The target is a bacterial carbohydrate kinase PfkB domain-containing protein.

Target sequence: MMLSIGDLVLDITIVTEGRLRADDDNPASITLGGGGQAANFCAWAAKLGEPARLITRVGDDDGGHLLVAELETLGVDVHAIWASQPTGVIAVLVGPNGERTMATQRGATIGLRPDDLREAWFEGVKLIHVPAYSLFEEPLAEAARAAIAFVRRGGGLLAIDLSSAAGIHQYGPARMAHVLKDLAPDLLFATRTEAEALGIRLERLTAIPVVKLGASGCTVLGEFIASPPVDEIDATGAGDALAAAFCSSYLRSANPIEAARYAVAVAAGAVTHVGARPNGIP

Starting minibinder sequence: HETKEEKNKKKVKKFMKILRKMIKNIKKKKKKKKKDDDDDDDDDDEKIKKMMKEMQSVYQQFFNFLLENGIPMNDPEIMKIFQEIVDVYMS

Co-folded model of the target and the binder:
């Protein structure tokens, strides 16, 4: 059983036919999908045959119910706290040059508290995955730390993903490094830009640093693991597929090189599909 | 009468057989080019590019088939093929 705690949000992608005209009707193609790094990790883990559990907080609204039902259809064990605040939404406006302008409503997830957690949810959990998004703001950050403590008490592993270079800069790189030292993750996933934003070598923070290199593959313990070239349709969620595959393989073998080879293969397959999630999510 | 699992196993074997042959042919073509020390490299490079692009189409179809049917990608024989593909691009 792998567990993640954090965002389950609605992704809205808006592609206009031309430049957006202010104060006017703009014909567009609009696509709805499930998002959130914690949710994406669990969806990929379940697709790969690993039992997966998500702890999240969503609005008691049509969006929240749809998102939870879709994850449950994939076989994810969802523990959702139902809130009066709306389900989080990320709207992405794609311009004619491929520019991505995002509007983000933080929504219900941020309000998850330690008191919402049930100790029984952590029984049999071998690994907790925590996005840095779940560590940036309270009360969610305190809930994430409490969840980590429950899993660690049972002897489970901690994997952290740095999530966002911009998020690290806003939070404070030195402050983030301090949090990571205190948490002492067994696995740490980062892109090159996120590692640079942090400003400290990842080897000082974790036994197993995994640097995600996009289409090139990854490095683990200083070794480069190449990805086979693919015709990339959508890179969204490729890092989450990589993390889920890595963690699944590592739990079985305790071999980080083997885990990295599996992870880059899964991620290469993921980018040949539209959306952040495995096929089978509308 | 074949089960879905038996049909999937047959298709996995077909993909792997095709990919092994493609890998072998690309490696052979690369070795011949290197040995001949031929300054007419543009024609040979273009043939190798076409062979590699064809292989890419096949292994992308294989990735999709494995994922769509919930077939474990961590199978040692499947992972060996993916590593051999990577080795072709890194050589």
């Amino acid at each position: 059983m792998m567990l993640s705690i954090g965002d389950l949000v609605l992704d809205i992608t808006i592609v206009t036919e031309g430049r957006l005209r202010a104060d006017d009707d703009n014909p567009a193609s609009i696509t709805l999908g499930g998002g959130g790094q914690a949710a994406n990790f669990c969806a990929w883990a379940a697709k790969l045959g690993e039992p997966a559990r998500l702890i999240t907080r969503v609005g008691d609204d049509d969006g929240g119910h749809l998102l939870v039902a879709e994850l449950e259809t994939l076989g994810v064990d969802v523990h959702a706290i139902w809130a009066s605040q709306p389900t989080g939404v990320i709207a992405v406006l794609v311009g004619p040059n491929g520019e991505r302008t995002m509007a983000t409503q933080r929504g219900a997830t941020i309000g998850l508290r330690p008191d919402d957690l049930r100790e029984a949810w952590f029984e049999g959990v071998k690994l907790i995955h925590v996005p840095a998004y779940s560590l940036f703001e309270e009360p969610l950050a305190e809930a994430a730390r409490a969840a980590i403590a429950f899993v660690r008490r049972g002897g489970g592993l901690l994997a952290i993903d740095l999530s966002s270079a911009a998020g690290i800069h806003q939070y404070g790189p030195a402050r983030m490094a301090h949090v990571l030292k205190d948490l002492a993750p067994d696995l740490l996933f980062a892109t090159r830009t996120e590692a640079e934003a942090l400003g400290i070598r990842l080897e000082r923070l974790t036994a197993i640093p995994v640097v995600k290199l996009g289409a090139s593959g990854c490095t683990v313990l200083g070794e480069f693991i190449a990805s086979p070239p693919v015709d990339e349709i959508d890179a969204t969620g490729a890092g989450d597929a990589l993390a889920a595959a890595f963690c699944s393989s590592y739990l079985r073998s305790a071999n980080p090189i083997e885990a990295a080879r599996y992870a880059v293969a899964v991620a290469a397959g993921a980018v040949t599909h539209v959306g952040a999630r495995p096929n089978g999510i509308p | 009468h074949e089960t879905k699992e038996e049909k999937n196993k047959k298709k996995v074997k077909k993909f792997m057989k095709i990919l092994r042959k493609m890998i072998k042919n690309i490696k052979k073509k690369k070795k011949k080019k290197k040995k001949d020390d031929d300054d007419d490299d543009d024609d040979d490079d273009e043939k190798i590019k076409k062979m590699m692009k064809e292989m890419q189409s096949v292994y992308q179809q294989f990735f999709n088939f494995l994922l769509e049917n919930g077939i474990p990608m961590n199978d040692p024989e499947i992972m060996k093929i993916f590593q051999e593909i990577v080795d072709v691009y890194m050589s």

All structures and binding effects here are model predictions, and none is an experimental finding.

Problem: Does the binder mutation Q83A confer improved recognition of the target?

Solution: Yes, predicted recognition improves. In the binder's helix 3, Q83 only grazes target R261, whereas alanine packs against it. The pose also shifts. Binder Y59 leaves target P228 and the P229 backbone to pack against target A265 and hydrogen-bond to its backbone. Binder F63 reaches target V266, while binder Q56 loses its hydrogen bond to target D231. Removing the polar amide may let the helices settle more comfortably. This variant becomes the working design.

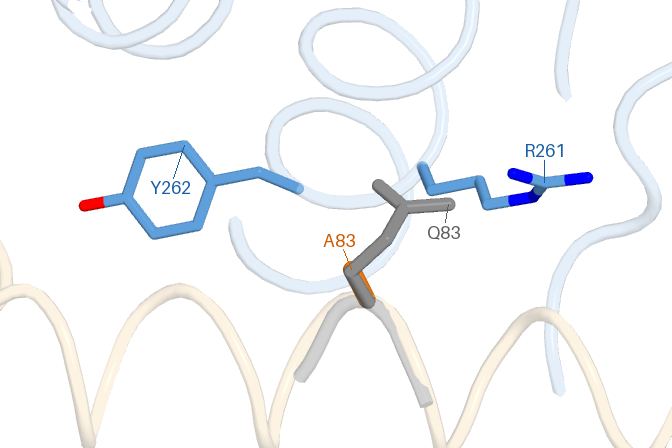
Q83A beside target R261 and Y262, with the old side chain in gray, the new one in orange and target residues in blue. Each close-up shows one of several predicted models, with close polar atoms joined by dashes; the text counts only contacts that most of the models share.

Problem: Can you tell how binding shifts, if at all, with Q56R, F63I, L67A and P72N together?

Solution: Predicted binding shifts sharply downward. In helix 2, binder Q56 hydrogen-bonds to the backbone of target P229, binder F63 covers target V266, G269 and A270, and binder L67 rests against target K47 and H273. The binder's loop residue P72 only brushes the target. The variant has no reliable pose, so its contacts are unknown. Shrinking F63 and L67 plausibly costs hydrophobic packing, but no single mutation can be blamed.

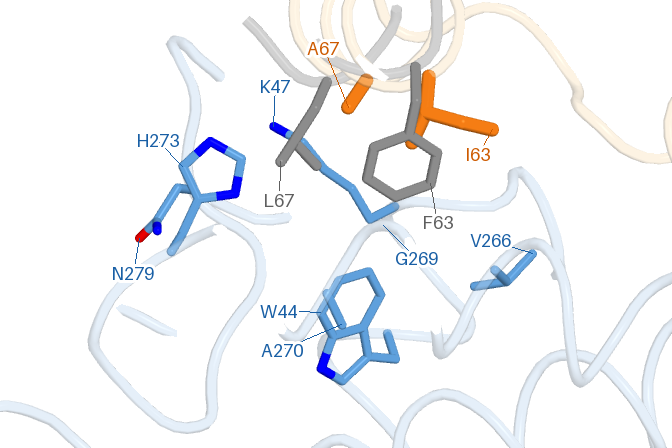
L67A and F63I with target W44, K47, V266, G269, A270 and H273.

Problem: How does V86Y alter the way the binder recognises the target?

Solution: Predicted recognition worsens greatly. Binder V86, in helix 3, nestles among target P228, R261, V264 and A265. Tyrosine keeps R261 but trades the others for target I225 and A226. Elsewhere, binder Y59 and F82 lose their packing on target A265 and V266, respectively. The ring is probably too large for the hollow that valine fills, and V86 stays.

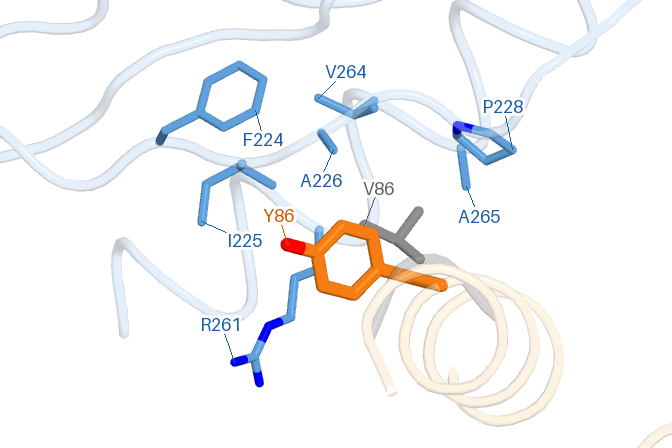
V86Y with target I225, A226, P228, R261, V264 and A265.

Problem: Is the combination of Q60H, I71W, V86M and Y89W likely to strengthen binding?

Solution: No, it is predicted to weaken binding greatly. In helix 2, binder H60 keeps glutamine's contact with target T272 and adds V230. In the loop, binder W71 skims target K47 just as isoleucine does. In helix 3, binder M86 and W89 keep their predecessors' partners. Binder N74 does lose a hydrogen bond to target E50, and binder A83 its packing on target R261, but these modest changes do not explain so large a drop. The variant is set aside.

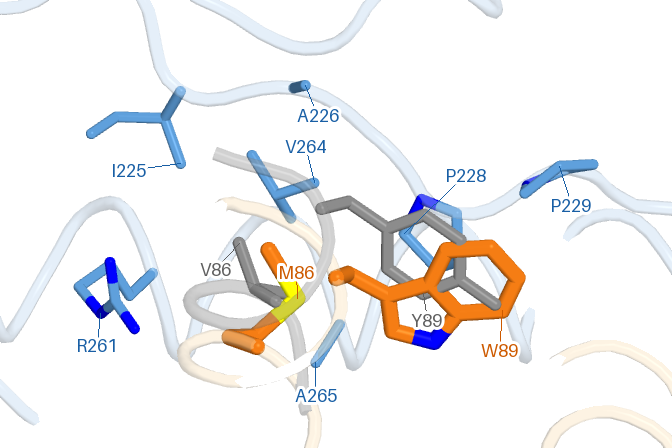
V86M and Y89W with target P228, P229, R261, V264 and A265.

Problem: Briefly, what do F63I, N64Q, Y89W and M90Y do to binding?

Solution: They severely impair predicted binding. Beforehand, binder F63 lies over target V266, G269 and A270, and binder N64 hydrogen-bonds to target H273. Near the chain's end, binder Y89 meets target P228 and P229, and binder M90 meets target I225. Afterwards, the binder cannot be placed with confidence. F63I recurs here, hinting that a flat ring matters, although it is never tested alone. None of these mutations is kept.

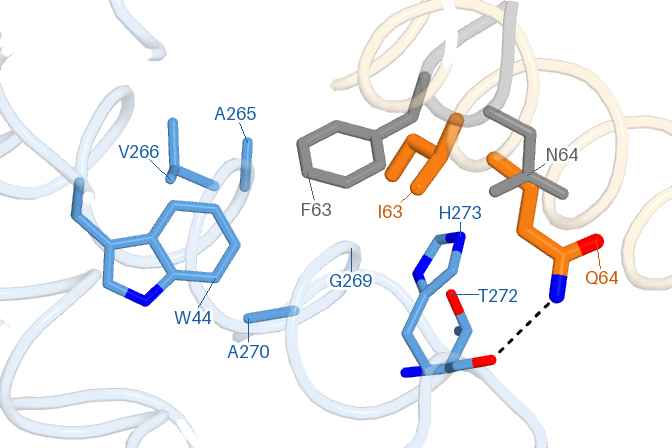
F63I and N64Q with target V266, G269, A270, T272 and H273.

Problem: If D87Q were made, would binding to the target suffer?

Solution: Yes, predicted binding would suffer badly. Binder D87, in helix 3, forms a salt bridge with target R261, and with glutamine no dependable pose emerges. Glutamine can hydrogen-bond but has no negative charge, so this lone mutation suggests that the charge pair anchors the helix. D87 stays.

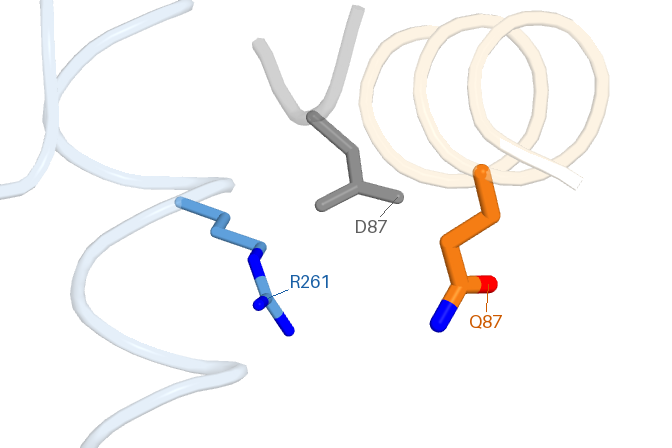
D87Q with target R261.

Problem: Does M73Y confer improved recognition of the target?

Solution: No, modelled recognition becomes far worse. Binder M73, in the loop, packs against target L48, shares a backbone-to-backbone hydrogen bond with it, and also bonds through its own backbone to target Y262. Tyrosine instead lies against target Y262, A265 and V266. The pose shifts, drawing binder Y59 from target A265 back to P228 and P229. The rigid ring seems to displace a loop that flexible methionine lets sit close. M73 stays.

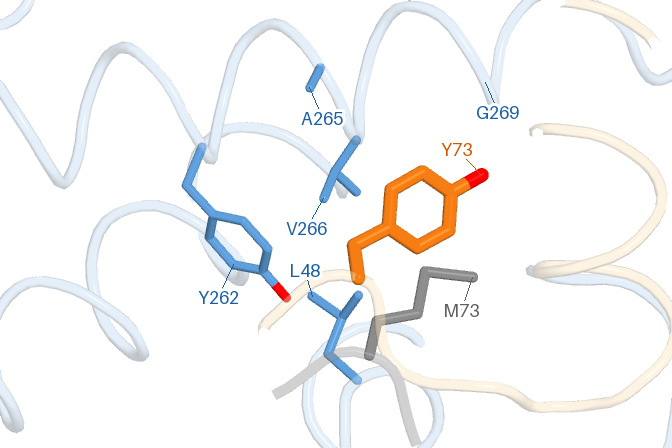
M73Y with target L48, Y262, A265 and V266.

Problem: Could you say which way binding shifts, if at all, with F63Y, N64R, L67F and F82Y?

Solution: It shifts far downward in the prediction. Binder F63, N64 and L67 line the face of helix 2 that meets target G269, H273 and K47, while binder F82, in helix 3, presses on target Y262, A265 and V266. The variant yields no trustworthy arrangement to compare. Every mutation adds bulk, and the tyrosines add hydroxyls that are costly to bury unpaired, so crowding and misplaced polarity are both possible causes. The working design stands.

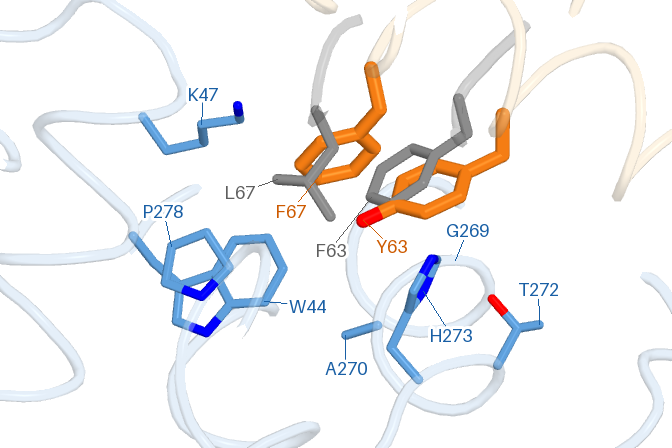
F63Y and L67F with target W44, K47, G269, A270 and H273.

Problem: How do I71L, M73F, M79L and Y89F alter recognition of the target?

Solution: Computed recognition worsens sharply. Binder I71 hardly reaches target K47, but binder M73 holds the loop against target L48. In helix 3, binder M79 fits against target S249, R252 and Y262, and binder Y89 against target P228 and P229. The variant's placement is too uncertain to read contacts from. Perhaps the unbranched methionines fit where rings and branches cannot, though their effects are not separated from the rest. Nothing is carried forward.

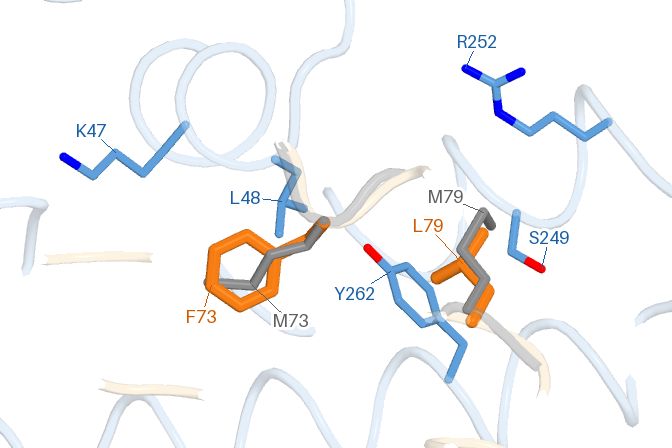
M73F and M79L with target K47, L48, S249, R252 and Y262.

Problem: Is M90Q likely to strengthen binding?

Solution: Yes, stronger binding is predicted. In the binder's tail, M90 packs against target I225. Glutamine keeps that contact, extends to target A226 and hydrogen-bonds to its backbone. An amide probably suits this target strand because it can satisfy an exposed backbone group while offering much the same reach as methionine. M90Q joins Q83A in the working design.

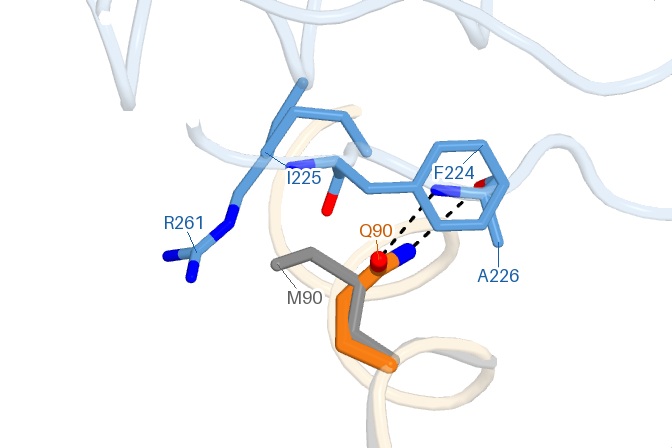
M90Q with target F224, I225, A226 and R261.

Problem: In brief, what do Q56K, N64D, L67M and N74V mean for binding?

Solution: They improve predicted binding. Binder K56 keeps the hydrogen bond to the backbone of target P229 and adds packing on P228. Binder D64 hydrogen-bonds to target H273, which N64 by now only grazes. Binder M67 retains target K47 and H273 and exchanges N279 for W44 and P278. In the loop, binder V74 gives up hydrogen bonds to target G49 and E50 but preserves the packing and the backbone bond to target L48. Binder Q60 also gains a hydrogen bond to the backbone of target G269. A better-seated helix 2 may explain the gain, but the credit belongs to the set, and all four mutations enter the working design.

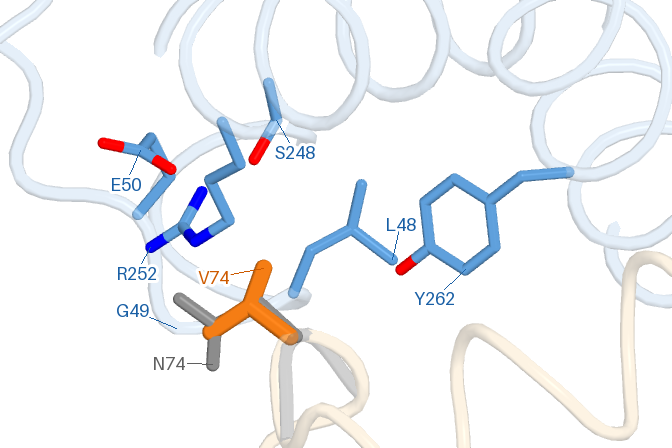
N74V with target L48, G49, E50 and R252.

Problem: If Q60T were made, would binding suffer?

Solution: Yes, it is expected to suffer. Binder Q60 reaches from helix 2 to hydrogen-bond with target T272 and the backbone of target G269, whereas threonine makes no lasting contact and is probably too short. Binder K56 gains a salt bridge with target D231, but binder F63 and M67 both lose their packing on target H273. Q60 stays.

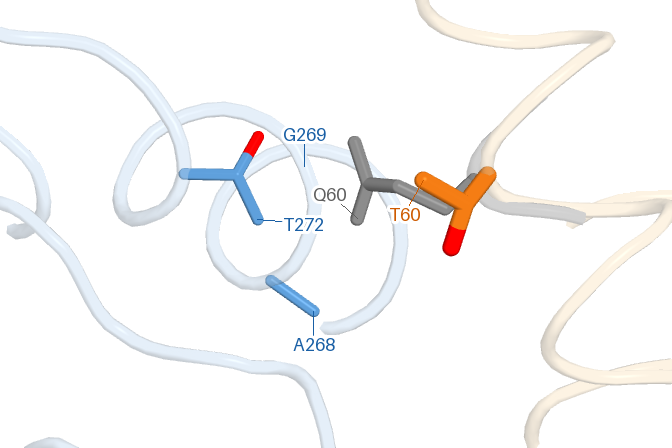
Q60T with target A268, G269 and T272.

Problem: Do Y59F, M79F, F82N and V86D confer improved recognition?

Solution: No, predicted recognition is far worse. Binder Y59, in helix 2, hydrogen-bonds to the backbone of target A265, while binder M79, F82 and V86 form a hydrophobic stripe along the target helix bearing Y262 and A265. No convincing pose is found for the variant. Losing the tyrosine hydroxyl, crowding position 79 and putting polar or charged groups into the stripe could each contribute. The working design is unchanged.

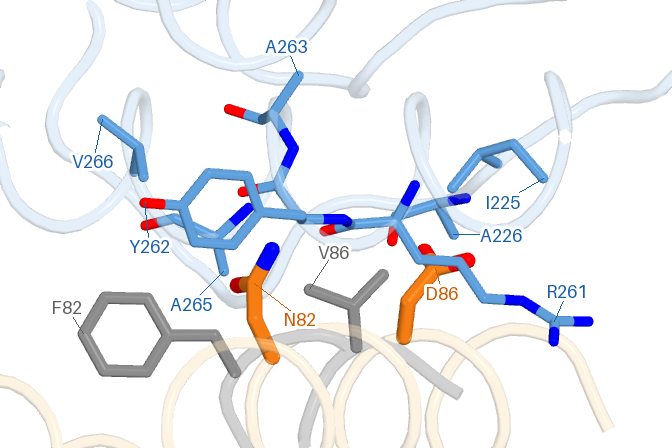
V86D and F82N with target R261, Y262, A265 and V266.

Problem: Can you tell how binding shifts, if at all, with D64L?

Solution: Predicted binding shifts downward. Binder D64 hydrogen-bonds to target H273, which a leucine side chain cannot do, and L64 finds no stable partner. Binder Q60 also loses its bond to target G269, and binder Y59 its packing on target A265. A salt bridge from binder K56 to target D231 again appears, seemingly without compensating. The site appears to favor a polar partner for the histidine, and D64 stays.

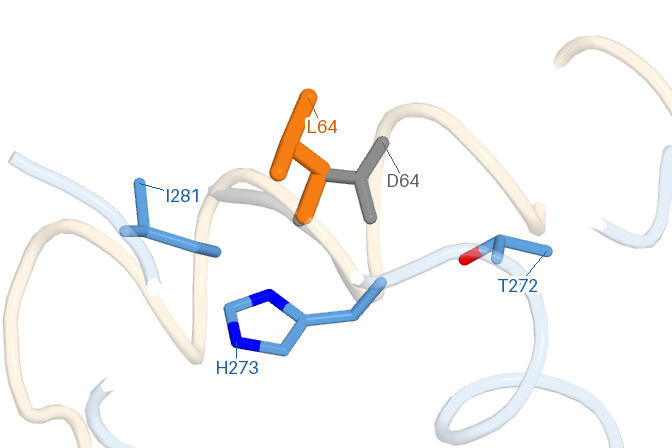
D64L with target T272, H273 and I281.

Problem: How does V74L alter the way the binder recognises the target?

Solution: Predicted recognition is essentially unchanged. Like valine, binder L74 forms the backbone hydrogen bond with target L48 and packs against target L48, G49 and R252. It also reaches target E50, S248 and Y262, to no clear benefit. The backbone pairing may matter more here than side-chain size. The working design keeps V74.

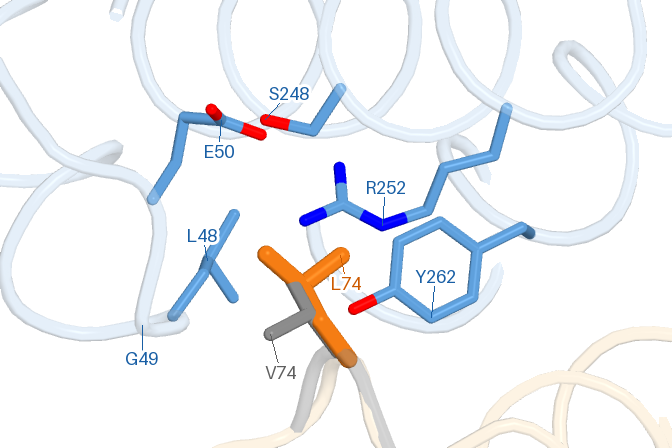
V74L with target L48, G49, E50, S248, R252 and Y262.

Problem: Is A83L likely to strengthen binding?

Solution: No, it is predicted to be about neutral. Binder A83 now only skims target E258, R261 and Y262. Leucine packs against them and adds a hydrogen bond from its backbone to target R261, so the contacts alone do not explain the tie. Since leucine is tolerated, the earlier gain from Q83A may reflect the loss of the amide more than smaller size. A83 stays.

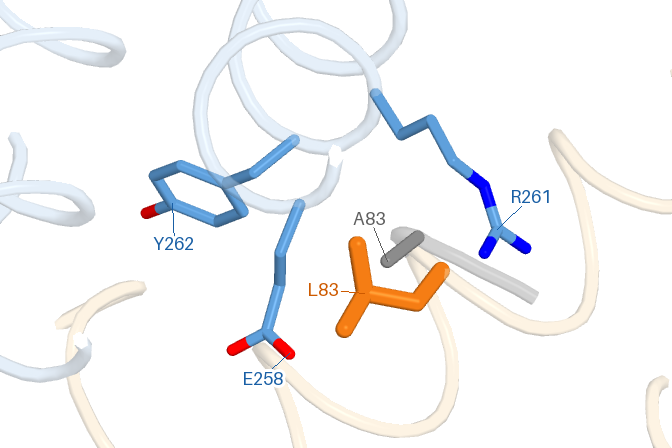
A83L with target E258, R261 and Y262.

The best design overall carries Q56K, N64D, L67M, N74V, Q83A and M90Q. It is predicted to bind far better than the starting design, with a confidently modelled interface.

Final sequence: HETKEEKNKKKVKKFMKILRKMIKNIKKKKKKKKKDDDDDDDDDDEKIKKMMKEMKSVYQQFFDFLMENGIPMVDPEIMKIFAEIVDVYQS

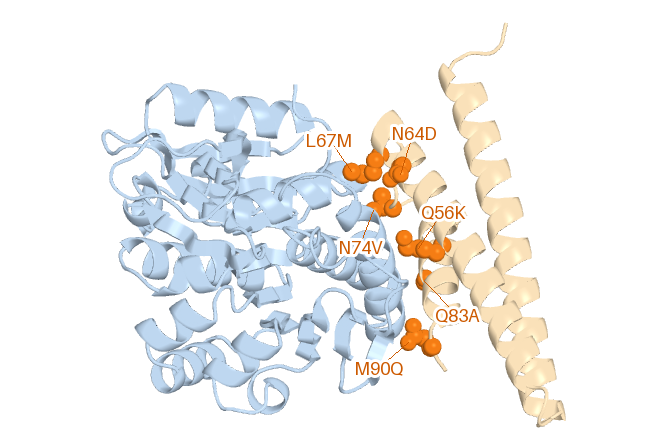
The whole final complex, with the target in pale blue, the binder in pale orange and side chains that differ from the start as orange spheres.

The predictions favor a binder that lays two helices against the target stretch from R261 to H273. Binder Y59, F63, M79, F82 and V86 supply the central packing, flanked by binder M67 near target W44 and binder K56 and Y89 at target P228 and P229. Around this core, they favor well-matched polar groups: an acid at binder position 87 for target R261, glutamine's reach at 60 for target G269 and T272, a hydrogen-bonding aspartate at 64 for target H273, and an amide at 90 for the backbone of target A226.

The binder's loop fares best in the models with flexible methionine at 73 and its backbone paired with target L48. Binder position 74 accepts valine or leucine, and 83 accepts alanine or leucine. The predictions argue most directly against tyrosine at 73 or 86, glutamine in place of the acid at 87, threonine at 60 and leucine at 64. Less directly, since the evidence comes from combined mutations, they discourage replacing F63 or making the hydrophobic face of helix 3 polar.